Target, a lysozyme from Halomonadaceae: MMSESPRLLTGLALAMGLAIVMPYEGLSYRTYLDPIGIPTICYGHTGSDVQSGQEHSAEECEALLKQDLGEALDVVDQSVKVAQPITRRAALASFVYNVGERNFRRSTLLERLNEGNVQAACDEMTRWVYAGHGEHQRALQGLVRRRAMERRLCLYGIDPPTPEESPP

Starting design, a 72-residue minibinder: MTLKEKVEALFNKAISLMDDDDYKNSKLDKLELDEETGELEVTVVNKDDDDYVIEEQSLRFSREFLKIFFGV

In silico complex, binder last:
């Protein structure tokens, strides 16, 4: 009998990722265009399902966020070579959600993590604090604070304790 | 909200995100502060449709995690 449920841990990681993401993302119940013209709704959800003039309820926006965060968590779990503590998985999923799958897969962060250098990997998060392009690139305080939170959760990777083993 | 209520909300959100019939009857059973480590031990029970416990699991949350997520 399993002493611990992988699905409960996945759900907890998603819930913690959601708790991290929601304070840092804007919320729009109606479709809007982001700064580069991409149709966007809710907590920054984009994709072919987003149409001009669309409106979603609070419940629908939360459902989209959990879907998008679940996809981010899948990217994390598929990219890392060694199982990671639940708080680190949550931090990484929040990070992937914000910076995007492509950036994560190509990151020095992922390289360091897969080399077993957790400290260096989590420290790499603090580099991802800029918006804009070229000479107009600026560090955003909201991103600085978000990365600091994500880095702390990444470093303090807490596994749930192994339950006391029971004889089979 | 109290710490207990915040932890309950986290677990309820996690269970709902799973959207899994095997875990639909799961709930927080017990919260205990480990005075030696400062960690919070959480026990979750999963029950069948007849309210019989089919499994029980314990999780520990560090002092640092509690500060980050719950501000305590």
């Amino acid at each position: 009998m399993m002493s611990e449920s992988p699905r409960l841990l996945t759900g907890l990681a998603l819930a913690m990722g959601l708790a991290i993401v929601m304070p840092y993302e804007g919320l729009s119940y109606r479709t809007y265009l982001d700064p580069i013209g991409i149709p966007t709704i809710c907590y920054g959800h984009t994709g072919s399902d987003v149409q001009s003039g669309q409106e979603h309820s609070a419940e629908e926006c939360e459902a989209l966020l959990k879907q998008d965060l679940g996809e981010a968590l899948d990217v994390v779990d598929q990219s890392v070579k060694v199982a990671q503590p639940i708080t680190r998985r949550a931090a990484l999923a929040s990070f992937v959600y914000n910076v995007g799958e492509r950036n994560f897969r190509r990151s020095t962060l992922l390289e360091r993590l897969n080399e077993g250098n957790v400290q260096a990997a989590c420290d790499e998060m603090t580099r991802w604090v800029y918006a804009g392009h070229g000479e107009h690139q600026r560090a955003l305080q909201g991103l600085v604070r978000r990365r600091a939170m994500e880095r702390r959760l990444c470093l303090y990777g807490i596994d749930p304790p192994t339950p006391e083993e029971s004889p089979p | 909200m109290t710490l207990k209520e915040k932890v309950e909300a986290l677990f309820n959100k996690a269970i709902s995100l799973m959207d899994d019939d095997d875990y639909k009857n799961s709930k927080l059973d017990k919260l205990e502060l480990d005075e030696e480590t400062g960690e919070l031990e959480v026990t979750v029970v999963n029950k069948d449709d007849d309210d019989y416990v089919i499994e029980e699991q314990s999780l520990r949350f560090s002092r640092e995690f509690l500060k980050i997520f719950f501000g305590v």

The site centres on a largely hydrophobic helix near the target's N-terminus, including L8, G11, L12, A15, M16 and A19, and extends to T87 and the stretch from M149 to P160. The binder lays its first helix along that target helix, while its second helix reaches from target M16 across to L153. A loop and the third strand of the binder lie at the edge of the site. Every structure and binding effect described here is predicted by computation, and none has been measured.

The first candidate carries K13F. Binder K13, in the first helix, rests against target A15 and L18 and forms a salt bridge with E62. The mutation is predicted to impair binding. No reliable pose emerges, so the reason is an inference: phenylalanine cannot pair with the glutamate, and its rigid ring may fit less easily than lysine.

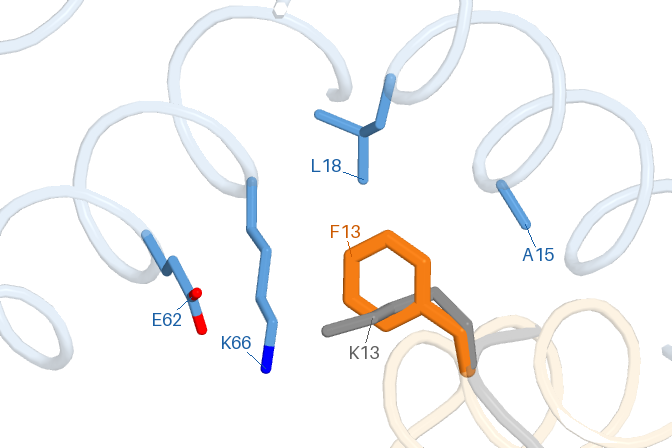
K13F beside target A15, L18, E62 and K66, with the old side chain gray, the new one orange and target residues blue. The close-ups each come from a single predicted structure, whose polar contacts are dashed; a bond that most other predictions lack is treated as absent in the text.

The starting sequence remains the working design, and R60I alters a third-strand residue that only grazes target I158, D159 and P160. The modelled interaction is about as strong as before. Isoleucine just brushes I158, and binder Q57 picks up target L8. The arginine seems to contribute little, and the mutation is not kept.

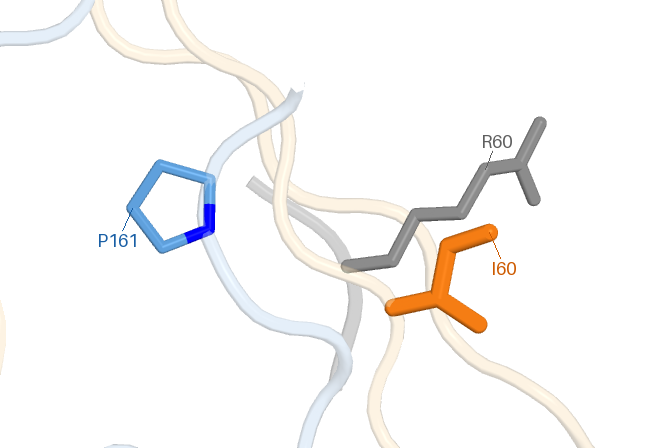
R60I, shown with target P161.

Y23H and F69N come together. Binder Y23 is a loop residue touching target S5, and F69, in the second helix, lies against target M16, A19, I20 and L153. The modelled interface deteriorates, and the binder cannot be placed with confidence. A small polar amide would suit that hydrophobic patch poorly, though the histidine may share responsibility.

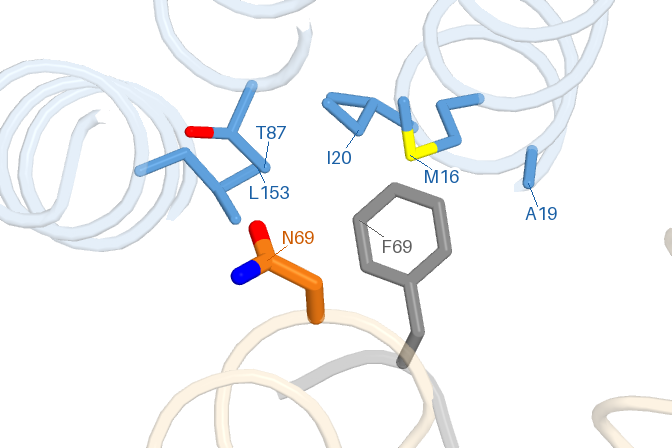
F69N laid onto the earlier pose, with target M16, A19, I20, T87 and L153.

E55H replaces a third-strand glutamate that is in marginal contact with target S5. This candidate is predicted to bind better and becomes the working design. The histidine has no lasting contact with the target. Elsewhere, binder L17 takes over target L18 from K13, binder Q57 gains target L8, and binder F69 loses target I20. These small rearrangements do not clearly explain the gain.

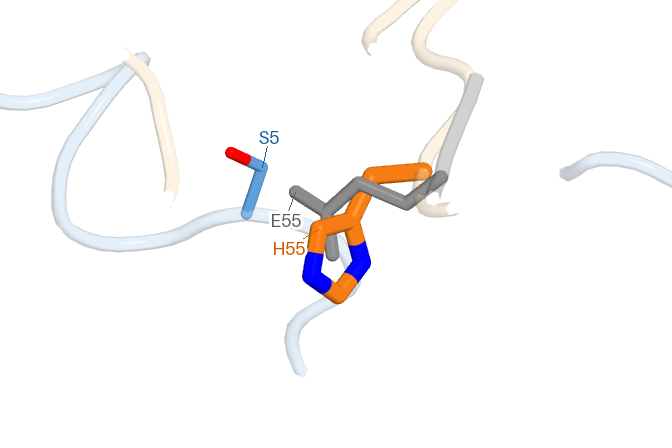
E55H near target S5.

The next candidate combines Y23K with E41Y. Binder Y23 now hydrogen-bonds to target S5 and leans on R7, while E41, in the second strand, makes no consistent contact. Predicted binding is essentially unchanged, and neither mutation is retained. Neither new residue engages the target. Binder D20 loses its packing and salt bridge with target R7, and binder L59 gains target L9, which suggests that these loop contacts are dispensable or easily offset.

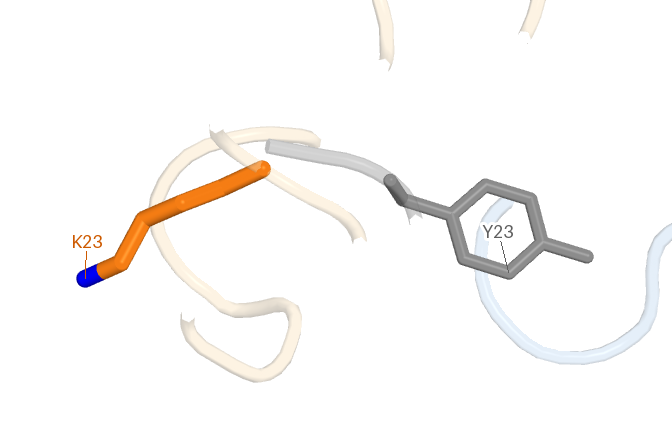
Y23K, with the old binder laid onto the new pose and no target residue close enough to draw.

F11Y adds a hydroxyl to a first-helix ring that touches target L12. The modelled interface holds level, so the working design keeps F11. The tyrosine meets target L8 instead, while binder M18 gains target G11 and binder L10 loses target L12. The gains and losses may simply cancel.

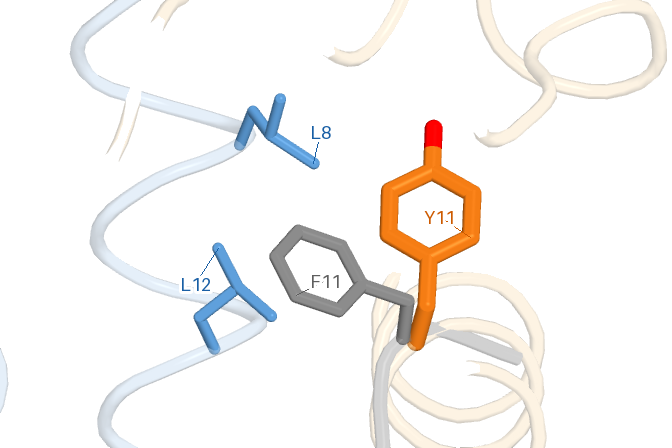
F11Y with target L8 and L12.

L59K and F69P change a third-strand leucine that contacts target I86 and the phenylalanine that covers target M16 and A19. The modelled interaction gets much weaker, with no dependable pose. Lysine brings a charge to a hydrophobic contact, and proline both removes the aromatic ring and tends to disrupt helices. Either could account for the loss.

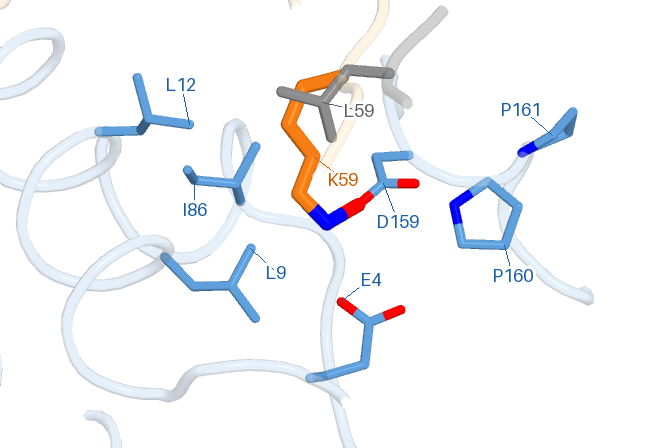
L59K among target residues including L9, L12, I86 and P160.

R60F is paired with F69Y. Binder R60 skims target I158, and F69 again starts out against target M16 and A19. The pair is predicted to impair binding severely, and the binder's position becomes uncertain. Since position 60 tolerates isoleucine, a plausible culprit is the tyrosine hydroxyl facing a nonpolar patch, but this candidate does not separate the mutations.

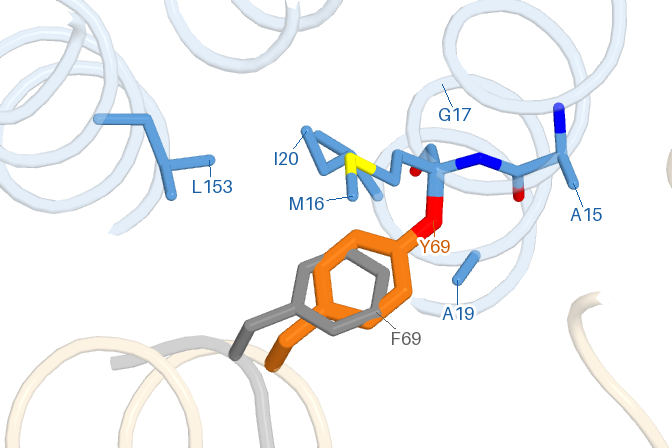
F69Y with nearby target residues, including M16, A19, I20 and L153.

I54L exchanges one isomer for another at a third-strand position with no stable target contact. Predicted binding stays where it was. Leucine makes no steady contact either, which probably explains the indifference, and I54 stays.

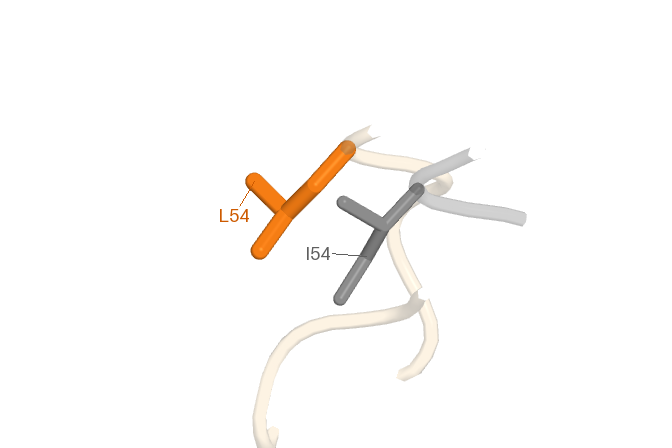
I54L, with no target residue near enough to be drawn.

F61A and F69L both replace aromatic residues. Binder F61, in the third strand, sits against target M16 and I158, and F69 against M16 and A19. This candidate is predicted to bind far worse and yields no trustworthy pose. Both replacements are hydrophobic but smaller, so lost packing around target M16 is a likely cause, with each mutation's share unknown.

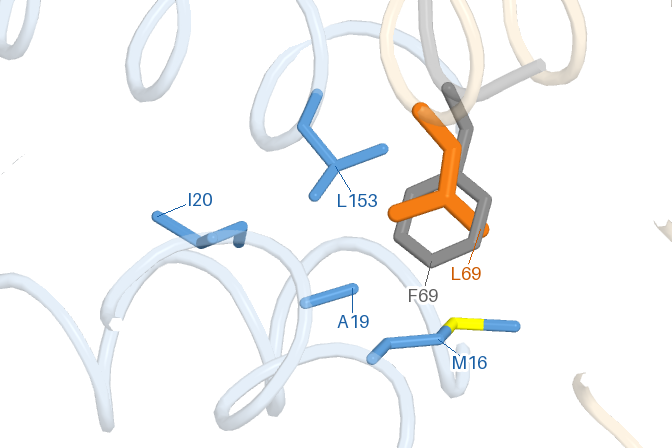
F69L beside target M16, A19, I20 and L153.

L10N alters the first-helix leucine that nestles among target L12, A15 and M16. The modelled interface deteriorates sharply, leaving no clear binding arrangement. Asparagine is close to leucine in size, which points to polarity: burying an amide among these side chains would cost it hydrogen bonds to water and offer little in return.

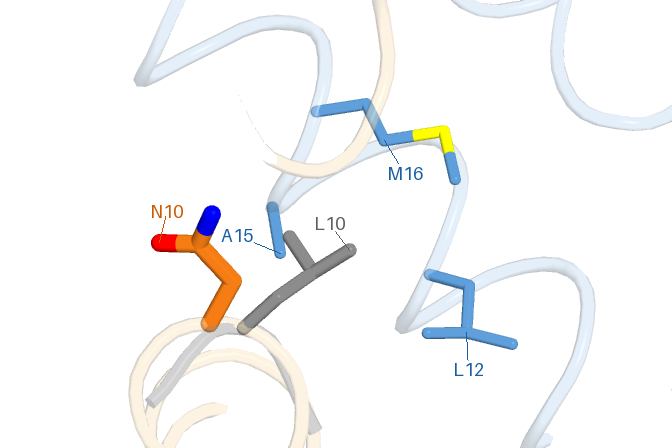
L10N laid onto the earlier pose, with target L12, A15 and M16.

D22E lengthens a binder loop residue that forms a salt bridge with target R7. The modelled interaction is neither stronger nor weaker to any real degree, and the mutation is dropped. Glutamate keeps the charge but does not hold the bridge, another sign that loop salt bridges to R7 may be worth little.

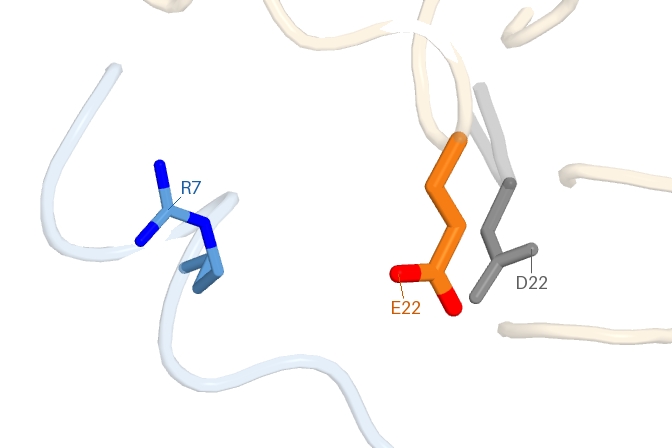
D22E with target R7.

L59Y puts an aromatic ring in place of the binder leucine touching target I86. The candidate is predicted to bind worse. Tyrosine reaches target L8, L9, P160 and P161, and binder S62 and F65 gain a hydrogen bond and packing, respectively, with target Y156. These added contacts do not explain the decline. Perhaps leucine's compact, nonpolar fit against I86 matters more than a wider reach.

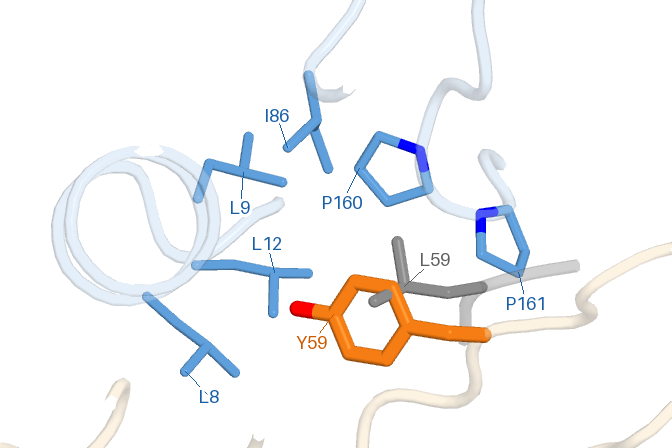
L59Y among target L8, L9, L12, I86, P160 and P161.

L10F enlarges the binder side chain that meets target L12, A15 and M16. The modelled interaction gets weaker, and no pose is well defined. The loss is milder than with asparagine, suggesting that hydrophobicity helps here but that a broad, flat ring fits less well than leucine.

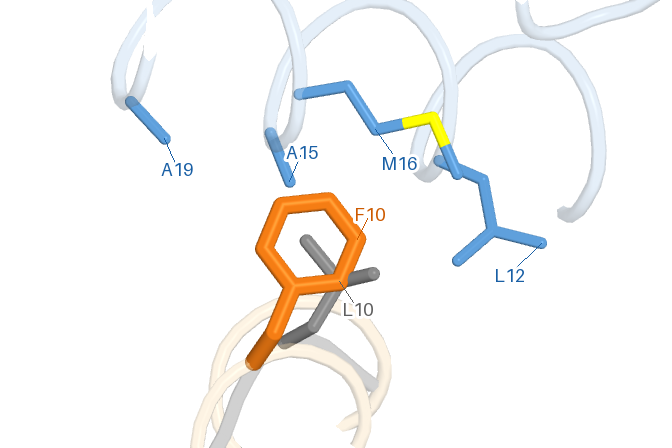
L10F laid onto the earlier pose, with target L12, A15, M16 and A19.

H55E and S58D place acidic residues at third-strand positions that currently have no steady target contact, with H55E restoring the starting residue. The modelled interface improves greatly, and this becomes the working design. Binder E55 now lies against target P6, R7 and L8 and hydrogen-bonds to the backbone of R7 and L8. A carboxylate suits the start of a helix, where backbone NH groups lack partners. Binder M18, Q57 and L59 gain target G11, P6 and L9, respectively, while the packing of binder F11, D20 and Q57 on target L12, R7 and L8 is lost.

D58 itself does not engage the target. Yet the starting design has E55 without those hydrogen bonds, so D58 probably acts indirectly, perhaps by changing how the strand presents the glutamate.

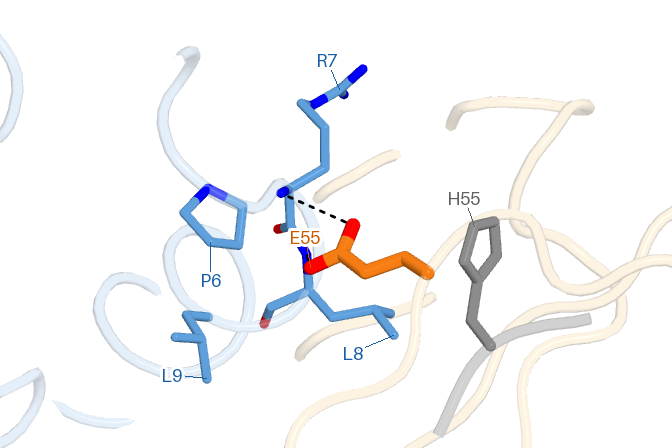
H55E with target P6, R7, L8 and L9.

L10Y and Y23W are made on this new background, where binder L10 contacts target L12, A15 and M16, and Y23 contacts target R7 and L8. Predicted binding is much worse. The pose shifts, Y10 only grazes target M16 and A19, and W23 retains just R7. Binder K13 loses target A15, and binder A14 loses G11 and L12. New salt bridges from binder D19 and D22 to target K66 and R7 do not compensate. Added bulk may be displacing the first helix, though neither mutation is tested alone.

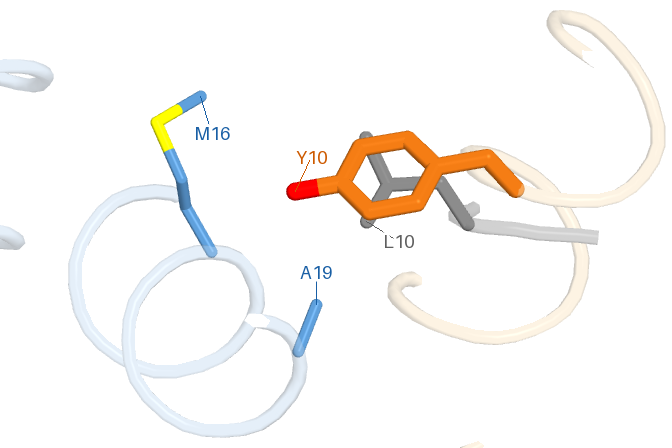
L10Y with target M16 and A19, the old binder laid onto the new pose.

S62A removes a hydroxyl in the loop before the binder's second helix, where serine lightly touches target Y156 and G157. The mutation is predicted to impair binding greatly, and no convincing pose remains. Such faint contacts cannot explain this. Serine often caps the start of a helix, so it may be supporting the binder's own structure.

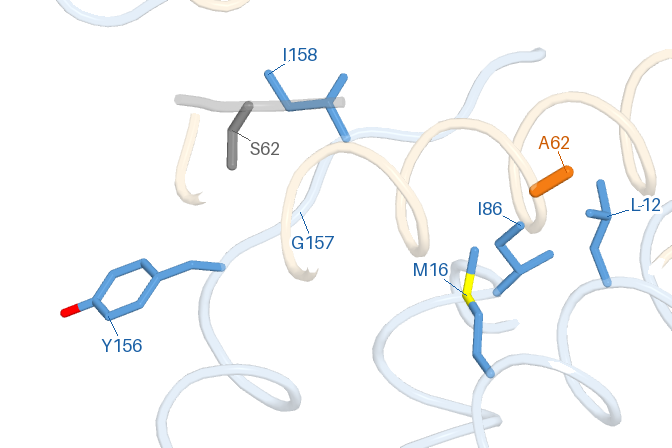
S62A laid onto the earlier pose, with target residues including Y156, G157 and I158.

L10W and M18T both fall in the first helix, where L10 touches target L12, A15 and M16, and M18 touches target R7, L8 and G11. The modelled interaction becomes far weaker. Tryptophan keeps leucine's partners and adds target I86, but threonine scarcely reaches G11. Binder K13 and A14 lose target A15 and G11, and E55 loses its hydrogen bond to target R7, although F69 gains target I20. More bulk at one end of this helical face and less at the other may unseat it, but the two effects cannot be separated.

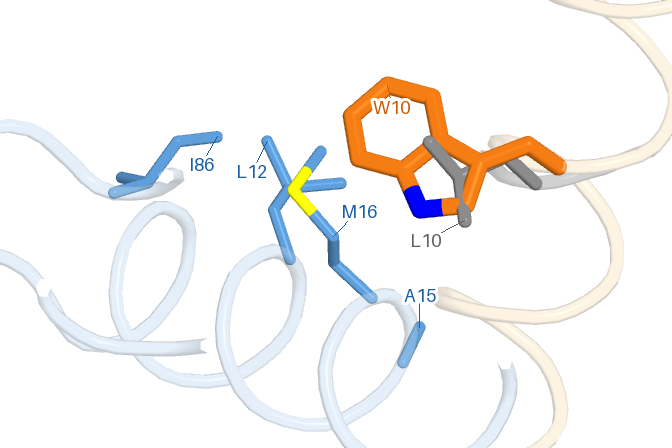
L10W with target L12, A15, M16 and I86.

The best design overall is the one produced by H55E and S58D: MTLKEKVEALFNKAISLMDDDDYKNSKLDKLELDEETGELEVTVVNKDDDDYVIEEQDLRFSREFLKIFFGV

It is predicted to bind far better than the start, with a confidently modelled interface. Because position 55 has returned to glutamate, S58D is the only net mutation, and the overall gain traces to a residue with no steady target contact.

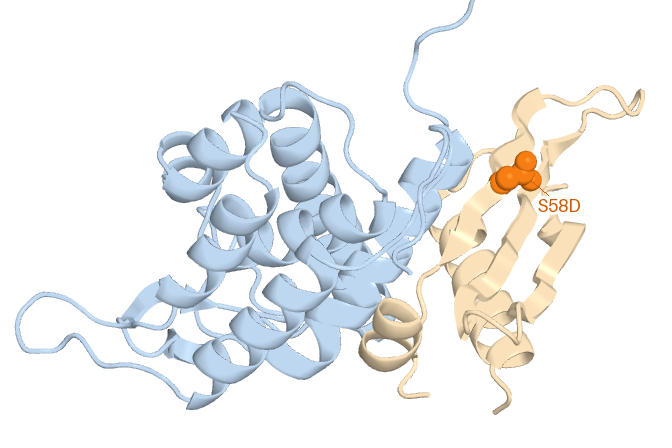
The final complex, with the target pale blue, the binder pale orange and the side chain that differs from the start, D58, as orange spheres.

For this target, the predictions favor a closely fitted hydrophobic face against the helix near its N-terminus. In the binder, L10, A14, L17 and M18 line that helix, with leucine preferred at position 10 over both asparagine and phenylalanine. Binder F61, F65 and F69 surround target M16, I68 covers target M149 and L153, and L59 meets target L9 and I86, where tyrosine does worse. Every candidate that replaces F69 is predicted to bind worse, though each also carries another mutation.

Around this core, the predictions favor binder K13 opposite target E62, serine at position 62, and aspartate at 58 alongside an E55 that reaches the backbone of target R7 and L8. The binder's loop contacts with R7 appear more negotiable. The changes to avoid are polar groups or extra bulk in the hydrophobic face, smaller side chains in place of its phenylalanines around target M16, and probably proline in the second helix.